Single-residue changes in a nanobody against 5-carboxymethyl-2-hydroxymuconate isomerase

An aspartate near the end of a helix, its negative charge set among small glycine and alanine residues, marks the site considered here on 5-carboxymethyl-2-hydroxymuconate isomerase from Alcaligenaceae. The binder is a nanobody (VHH). All structures and outcomes below are computed, and none rests on a binding measurement.

Target sequence: MPVIKAFVSSPLLADAPLAALGAATERACVDLLGAQAAQVQMVVVAAHAVPRGCPVYLEVQFRRNERRGAEVVARFMDVMEGALDACFGAVPRIRCFSEDQDFLHARN

Starting nanobody: QLQLVESGGGLVQAGGSLRLSCTASGSLGGSGWFRQGPGKEREFVAYISSDGSYKLYADSVKGRFTISRDNAKNTLYLQMNSLKSEDTAVYYCAARAKSARYGLVWGKGTRVTVSS

Structure prediction before any mutation:
Amino acid sequence: MPVIKAFVSSPLLADAPLAALGAATERACVDLLGAQAAQVQMVVVAAHAVPRGCPVYLEVQFRRNERRGAEVVARFMDVMEGALDACFGAVPRIRCFSEDQDFLHARN
Amino acid sequence: QLQLVESGGGLVQAGGSLRLSCTASGSLGGSGWFRQGPGKEREFVAYISSDGSYKLYADSVKGRFTISRDNAKNTLYLQMNSLKSEDTAVYYCAARAKSARYGLVWGKGTRVTVSS
């Protein structure tokens, strides 16, 4: 189950099309990462950052598997960059953490 | 400052087609179209990345609308096919300047009316 956290400078959240962002994120997780739609979790967090650069930071965590190789993750980041730019009008900083099964412990 | 001018709006019969254009005063980064129907809030329609490699559509227009860009002409397009009465709205071009990492600039809009 991919966990997606978008940390967004507070002024960019006003009137942002969060429903469209959620739909695009779910689609990318299903189509590229092979996730089940109902188990994709995205949280958008209003942040006060010390910004001299990027007002949007995306952090993604998911389990490594055969489908989620480096090329797929790069495509996923390309899609997410576009989705976040569409939603907030800003090129995001993106970090994806593809965790070995032994290093990611989850409940529910 | 980046300025955007929309054109191509008008009156069209349901099932018809229109092509909207958005001409910019400078190079465009990520760009898109939004619309506002009567008595409704502004909603997302379509987005295209700076190099055109990524496109995103609202579910309501997917398969009927196509966004494109011509970066040599600093122009953004929206091809609207199979138009429905619910597509009636003022359509706005929005884009980030290519040199900027953030900040959307908006056009003044072009009206599209779809009659049954």
């Amino acid at each position: 189950m991919p966990v997606i956290k978008a940390f967004v400078s507070s002024p960019l959240l006003a009137d942002a099309p969060l429903a469209a962002l959620g739909a695009a994120t779910e689609r990318a997780c299903v189509d590229l990462l092979g996730a089940q739609a109902a188990q994709v979790q995205m949280v958008v967090v209003a942040a006060h950052a010390v910004p001299r650069g990027c007002p949007v930071y995306l952090e993604v965590q998911f389990r490594r598997n055969e489908r989620r190789g480096a090329e797929v993750v790069a495509r996923f980041m390309d899609v997410m960059e576009g989705a976040l730019d569409a939603c907030f009008g800003a090129v995001p900083r993106i970090r994806c953490f593809s965790e070995d099964q032994d290093f990611l412990h989850a409940r529910n | 400052q980046l300025q955007l001018v929309e054109s191509g709006g008008g009156l069209v019969q349901a099932g018809g087609s229109l092509r909207l254009s958005c001409t910019a005063s400078g190079s465009l980064g990520g760009s898109g179209w939004f619309r506002q129907g009567p008595g409704k809030e502004r909603e997302f329609v379509a987005y295209i990345s700076s190099d055109g490699s990524y496109k995103l559509y609202a579910d309501s227009v997917k398969g009927r609308f196509t966004i494109s860009r011509d970066n040599a002409k600093n122009t953004l397009y929206l091809q609207m096919n199979s138009l429905k009465s619910e597509d009636t709205a003022v359509y706005y071009c929005a884009a980030r300047a290519k040199s900027a990492r953030y900040g959307l600039v908006w056009g003044k809009g072009t009206r599209v009316t779809v009659s049954s």

Numbering runs sequentially along each chain and follows no antibody convention. The aspartate is target Asp85, which in the starting model forms a salt bridge with binder Arg96 and a hydrogen bond with binder Tyr47. Binder Tyr54 lies against the same helix, while Phe44 and Leu56 cover a neighbouring nonpolar patch of target Pro17, Ala20 and Ala24. Binder residues 101 to 104, in the third complementarity-determining region (CDR3), run beside the target loop from Gly89 to Val91. Each mutant is compared with the working design, meaning the best sequence up to that point.

Mutant 1. Lysine in place of Leu56 likely makes the nanobody a far looser binder than the starting design. The leucine rests against Ala24 on a target helix, whereas the lysine mutant cannot be placed on the target with confidence. Alanine offers only a methyl group, so a charged amine here would presumably lose water without gaining a partner. Leu56 stays.

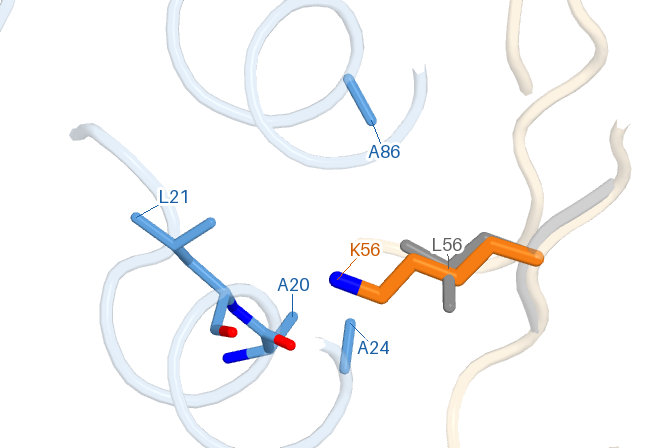
Lysine (orange) in place of binder Leu56 (gray), overlaid on the working design's pose, with target Ala20, Leu21, Ala24 and Ala86 in blue. In every panel, a dashed line is a polar contact in that particular model; a bond that most other predictions lack is treated as absent in the text.

Mutant 2. Per the model, aspartate in place of binder Gly103 probably impairs recognition of the target severely. The glycine makes a main-chain hydrogen bond with the backbone of target Gly89, and the mutant yields no reliable complex. Such pairing brings two chains close together, which may leave little room for a side chain, particularly a charged one. Gly103 is retained.

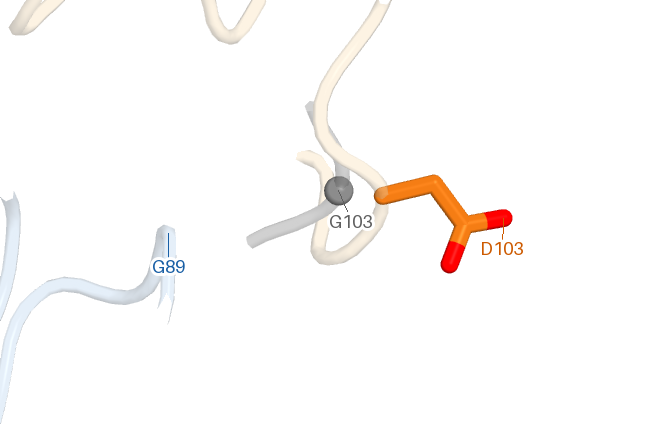
Aspartate in place of binder Gly103, overlaid on the working design's pose beside target Gly89.

Mutant 3. With tyrosine in place of binder Leu56, predicted binding drops sharply. The leucine's contact with target Ala24 gives way to an uncertain placement of the whole nanobody. Since both a charged and an aromatic replacement fare badly, the position appears to need a nonpolar side chain of moderate size. The working design is unchanged.

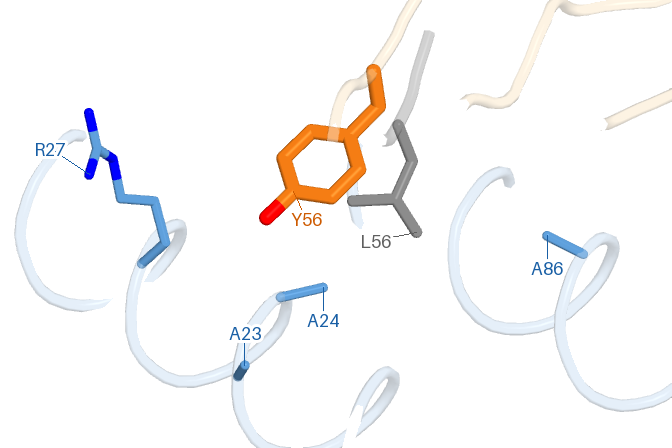
Tyrosine in place of binder Leu56, with target Ala23, Ala24, Arg27 and Ala86.

Mutant 4. Alanine in place of Ser31 is predicted to make the nanobody a tighter binder. Neither residue keeps up a contact with the target, although elsewhere binder Arg101 gains a hydrogen bond to the backbone of target Gly53. Removing the hydroxyl may alter how the binder's loops settle, but the local contacts do not explain the gain. Ala31 enters the working design.

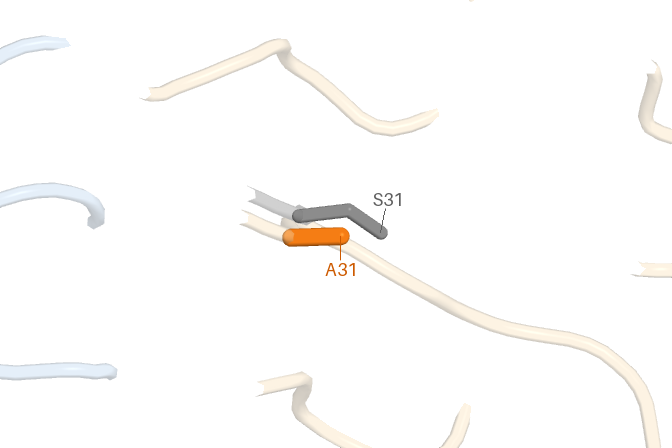
Alanine in place of binder Ser31, with no target residue near enough to be drawn.

Mutant 5. According to the model, tryptophan in place of binder Tyr47 greatly impairs recognition. The tyrosine lies across target Gly82, Asp85 and Ala86 and hydrogen-bonds to Asp85, while no dependable arrangement emerges with tryptophan. Glycine and alanine leave a shallow helical surface that suits a flat ring. The larger indole probably cannot fit there and also reproduce the bond to the carboxylate. Tyr47 stays.

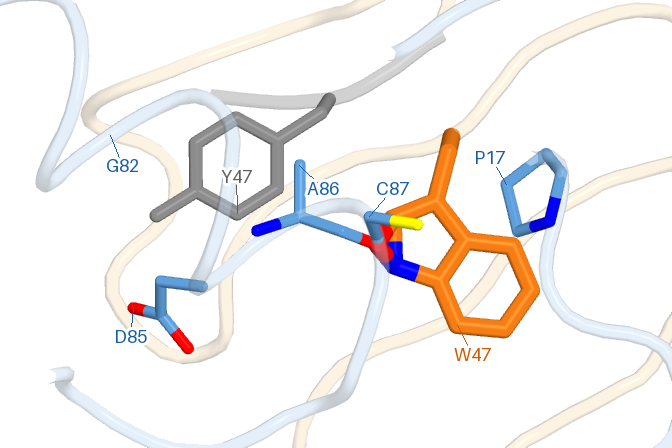
Tryptophan in place of binder Tyr47, with target Pro17, Gly82, Asp85, Ala86 and Cys87.

Mutant 6. Given alanine in place of binder Gly30, computed binding falls steeply. The glycine only grazes target Asp85, yet with one added methyl group the model no longer settles on a complex. Space beside Asp85 may be tight, or the binder loop may need a backbone conformation that only glycine adopts easily. The change is discarded.

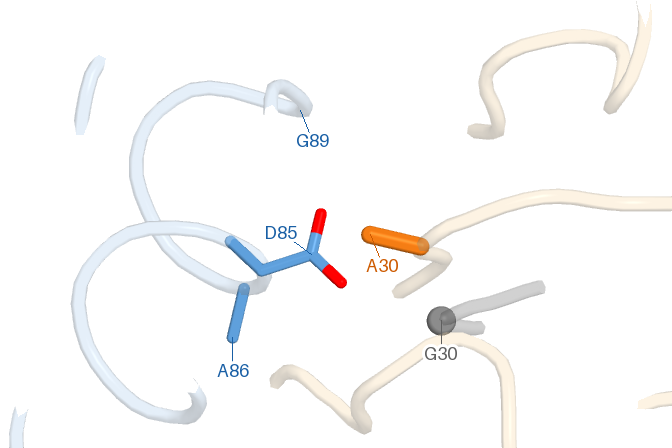
Alanine in place of binder Gly30, with target Asp85, Ala86 and Gly89.

Mutant 7. Asparagine in place of Gly103 is expected to give a much looser binder than the working design. Whereas glycine pairs with the backbone of target Gly89, the asparagine mutant has no well-defined position on the target. Asparagine resembles aspartate in size but is neutral, so negative charge alone cannot account for both results. Crowding or lost backbone freedom is the likelier common cause, and Gly103 remains.

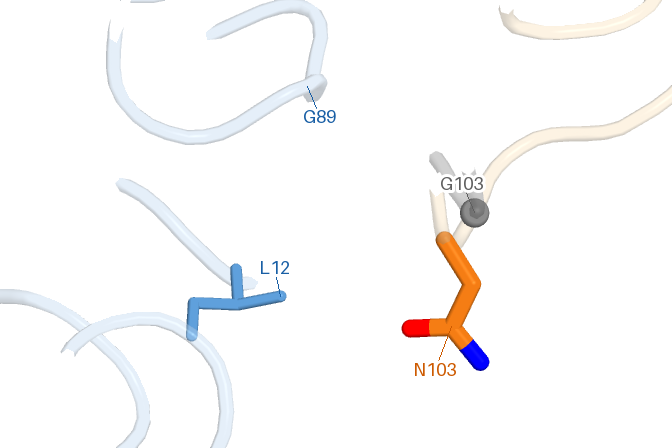
Asparagine in place of binder Gly103, overlaid on the working design's pose, with target Leu12 and Gly89.

Mutant 8. In the model, threonine in place of binder Arg96 probably weakens recognition by a wide margin. Arginine forms the salt bridge with target Asp85, and with threonine the docking becomes unreliable. A short, neutral side chain can supply neither the reach nor the charge of arginine, which plausibly leaves the carboxylate poorly compensated within the interface. Arg96 is kept.

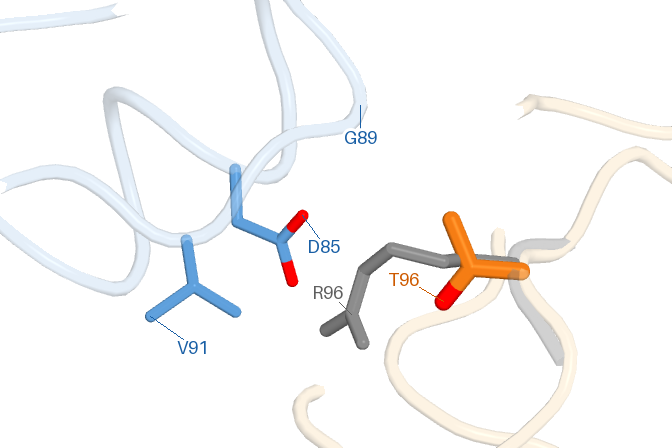
Threonine in place of binder Arg96, overlaid on the working design's pose, with target Asp85, Gly89 and Val91.

Mutant 9. With arginine in place of binder Ser49, predicted binding rises substantially. The serine has no lasting contact with the target. Arginine reaches target Asp78, lying against it, forming a salt bridge with its carboxylate and donating a hydrogen bond to its backbone. Asp78 sits two turns from Asp85 on the same helical face, so the gain probably comes from pairing another acidic group along a surface the binder already covers. Arg49 joins Ala31 in the working design.

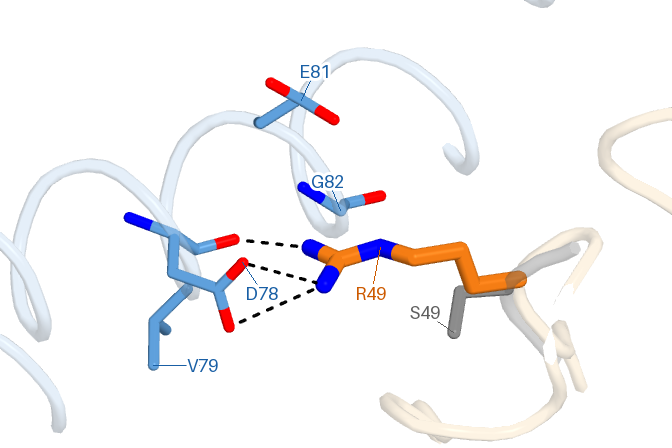
Arginine in place of binder Ser49, with target Asp78, Val79, Glu81 and Gly82.

Mutant 10. Arginine in place of Leu104 makes the nanobody a tighter binder in the prediction. Leucine touches target Gly89. Arginine keeps that contact, extends it to Phe88 and hydrogen-bonds to the backbone of Ala86 and Cys87. These residues close the target helix, where free carbonyl oxygens are natural partners for a positive hydrogen-bond donor, and capping them may explain the improvement. Nearby, binder Arg101 comes to rest against target Val91, while binder Arg96 loses its packing against Gly89. Arg104 is carried forward.

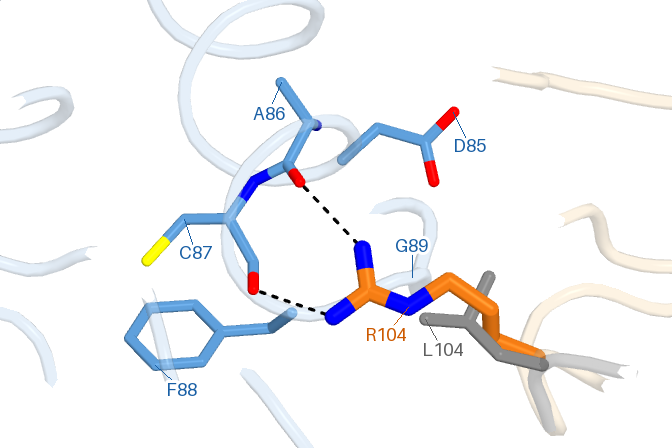
Arginine in place of binder Leu104, with target Asp85 through Gly89.

Mutant 11. Per the model, lysine in place of binder Gly30 probably impairs recognition heavily. Glycine sits at the very edge of contact with target Asp85, and the lysine mutant gives no trustworthy complex. A nearby acid is evidently not enough to justify a positive charge. Together with the alanine result, this suggests that the position tolerates side chains poorly. Gly30 stays.

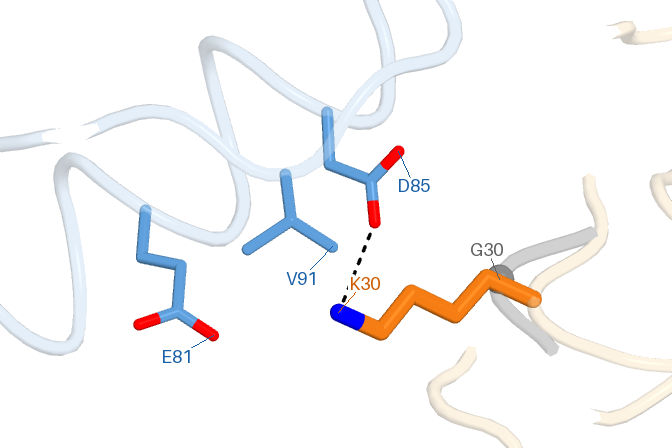
Lysine in place of binder Gly30, with target Glu81, Asp85 and Val91.

Mutant 12. Given tryptophan in place of binder Arg96, modelled binding drops a long way. The indole lies against target Asp85 and Gly89, but the salt bridge is gone. Binder Phe44 also loses its packing with target Ala86, as does binder Arg104 with Phe88 and Gly89. Small and large neutral residues have both fared badly here, which points to the charge pair as the important feature. Arg96 remains.

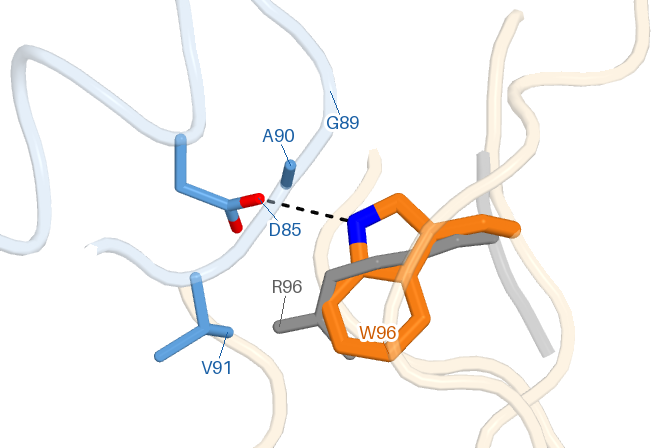
Tryptophan in place of binder Arg96, with target Asp85, Gly89, Ala90 and Val91.

Mutant 13. Leucine in place of Arg49 is predicted to yield a far looser binder. It trades the salt bridge and backbone hydrogen bond at target Asp78 for packing against Gly82 and Asp85. Binder Tyr47 and Arg104 gain hydrogen bonds to the Asp85 backbone, but Tyr47 loses contact with target Gly82, and Arg104 gives up its bond to Cys87 and its packing with Phe88. The new contacts apparently cannot replace the charged one, so Arg49 is retained.

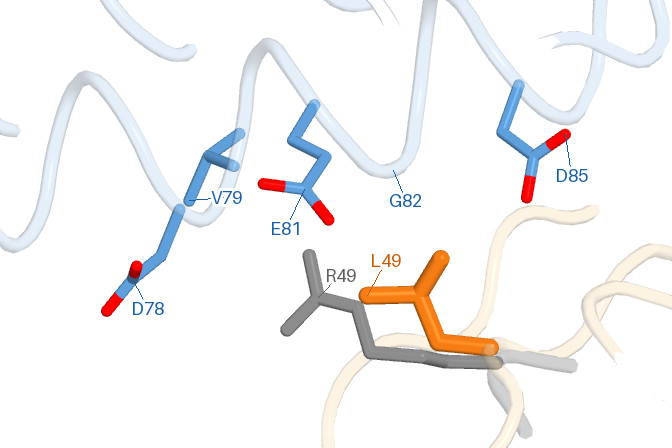
Leucine in place of binder Arg49, with target Asp78, Val79, Glu81, Gly82 and Asp85.

Mutant 14. By the model's account, valine in place of binder Arg101 probably leaves recognition intact. Both residues lie against target Val91 and pair with it through a main-chain hydrogen bond. That bond needs no particular side chain, which may be why the loss of length and charge matters so little. With no clear gain, the working design keeps Arg101.

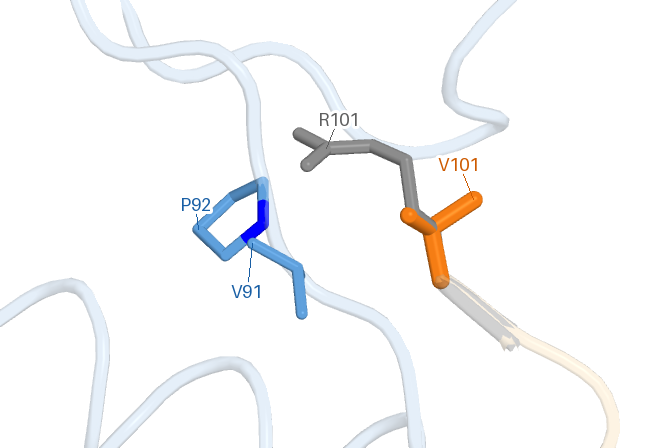
Valine in place of binder Arg101, with target Val91 and Pro92.

Mutant 15. With tryptophan in place of binder Arg49, computed binding falls sharply. The ring settles against target Glu81 and Asp85, and the interactions with Asp78 disappear. Binder Arg96 regains contact with target Gly89, while binder Arg104 bonds to the Asp85 backbone and again loses its hold on Cys87 and Phe88. As with leucine, hydrophobic bulk seems a poor substitute for a positive charge that reaches Asp78. The change is not kept.

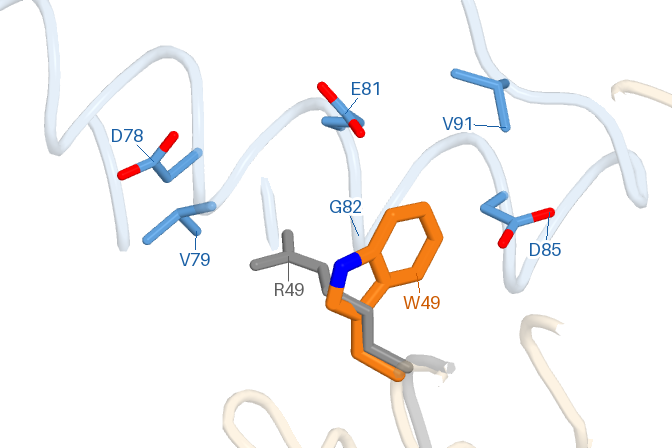
Tryptophan in place of binder Arg49, with target residues including Asp78, Glu81, Gly82 and Asp85.

Mutant 16. Leucine in place of Lys98 is expected to make the binder neither tighter nor looser. Neither side chain engages the target consistently, so this CDR3 position probably lies outside the functional interface. Lys98 stays in the working design.

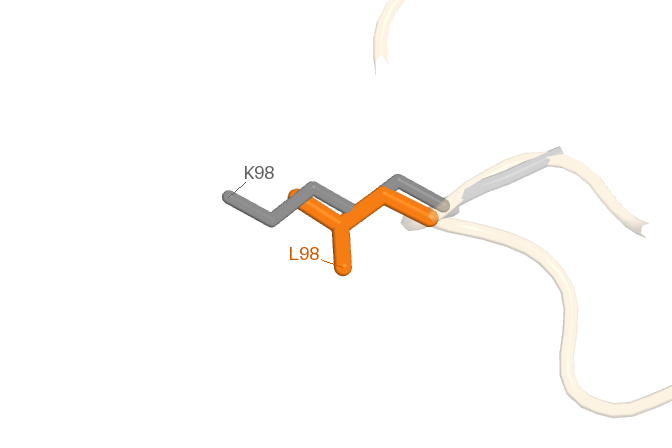
Leucine in place of binder Lys98, with no target residue within drawing range.

Mutant 17. Per the model, lysine in place of binder Arg101 probably leaves recognition much as it is. The main-chain hydrogen bond with target Val91 persists, although the packing against that residue is lost. The similar results for arginine, valine and lysine suggest that this position contributes mainly through its backbone. Arg101 is retained.

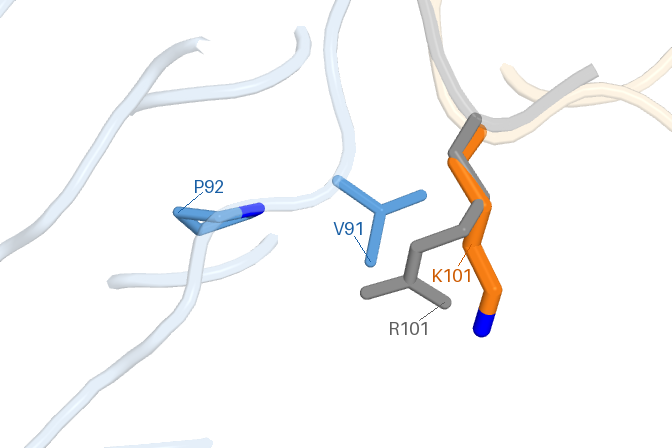
Lysine in place of binder Arg101, with target Val91 and Pro92.

The best design overall carries alanine in place of Ser31, arginine in place of Ser49 and arginine in place of Leu104. Its complex is modelled with confidence, and it is predicted to bind far better than the starting nanobody.

Final nanobody: QLQLVESGGGLVQAGGSLRLSCTASGSLGGAGWFRQGPGKEREFVAYIRSDGSYKLYADSVKGRFTISRDNAKNTLYLQMNSLKSEDTAVYYCAARAKSARYGRVWGKGTRVTVSS

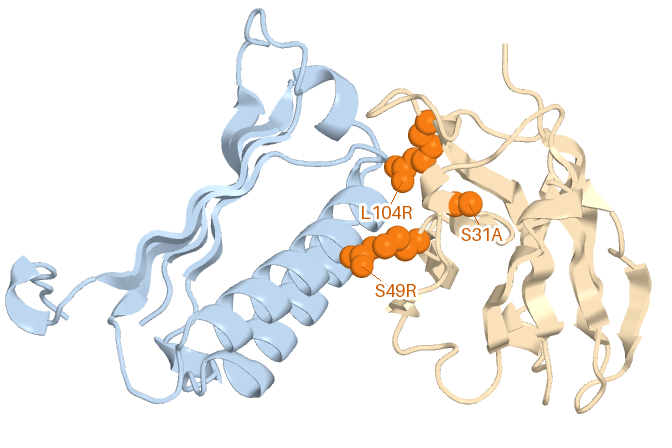
The whole final complex, with the target in pale blue, the binder in pale orange and the side chains of binder Ala31, Arg49 and Arg104 as orange spheres.

The predictions favor a binder that meets the target's acidic helix with long, positively charged side chains: Arg49 for target Asp78, Arg96 for target Asp85, and Arg104 for the backbone carbonyls at the helix end. They also favor tyrosine at binder position 47, lying over Gly82 and Ala86 while bonding to Asp85, and a medium-sized aliphatic residue, leucine, at position 56 against target Ala24. Alanine is preferred to serine at position 31, apparently for indirect reasons. Binder position 101 pairs with the backbone of target Val91 and accepts varied side chains, and position 98 accepts leucine as readily as lysine.

Other contacts in the final model are untested by any mutant. Binder Phe34 and Phe44 cover the area around target Pro17, Tyr54 lies on target Val79, Gly82 and Ala83, and Tyr102 meets target Pro55 and Ala90. Binder Arg42 and Asp59 form salt bridges with target Asp15 and Arg27, respectively, although binder Lys62 places a like charge near Arg27.

The predictions disfavor adding side chains at binder Gly30 or Gly103, even though neither glycine has a prominent contact in the final model. They likewise argue against enlarging the ring at position 47, putting a charged or aromatic residue at 56, and exchanging the arginines at 49 and 96 for neutral residues, even ones that offer new packing.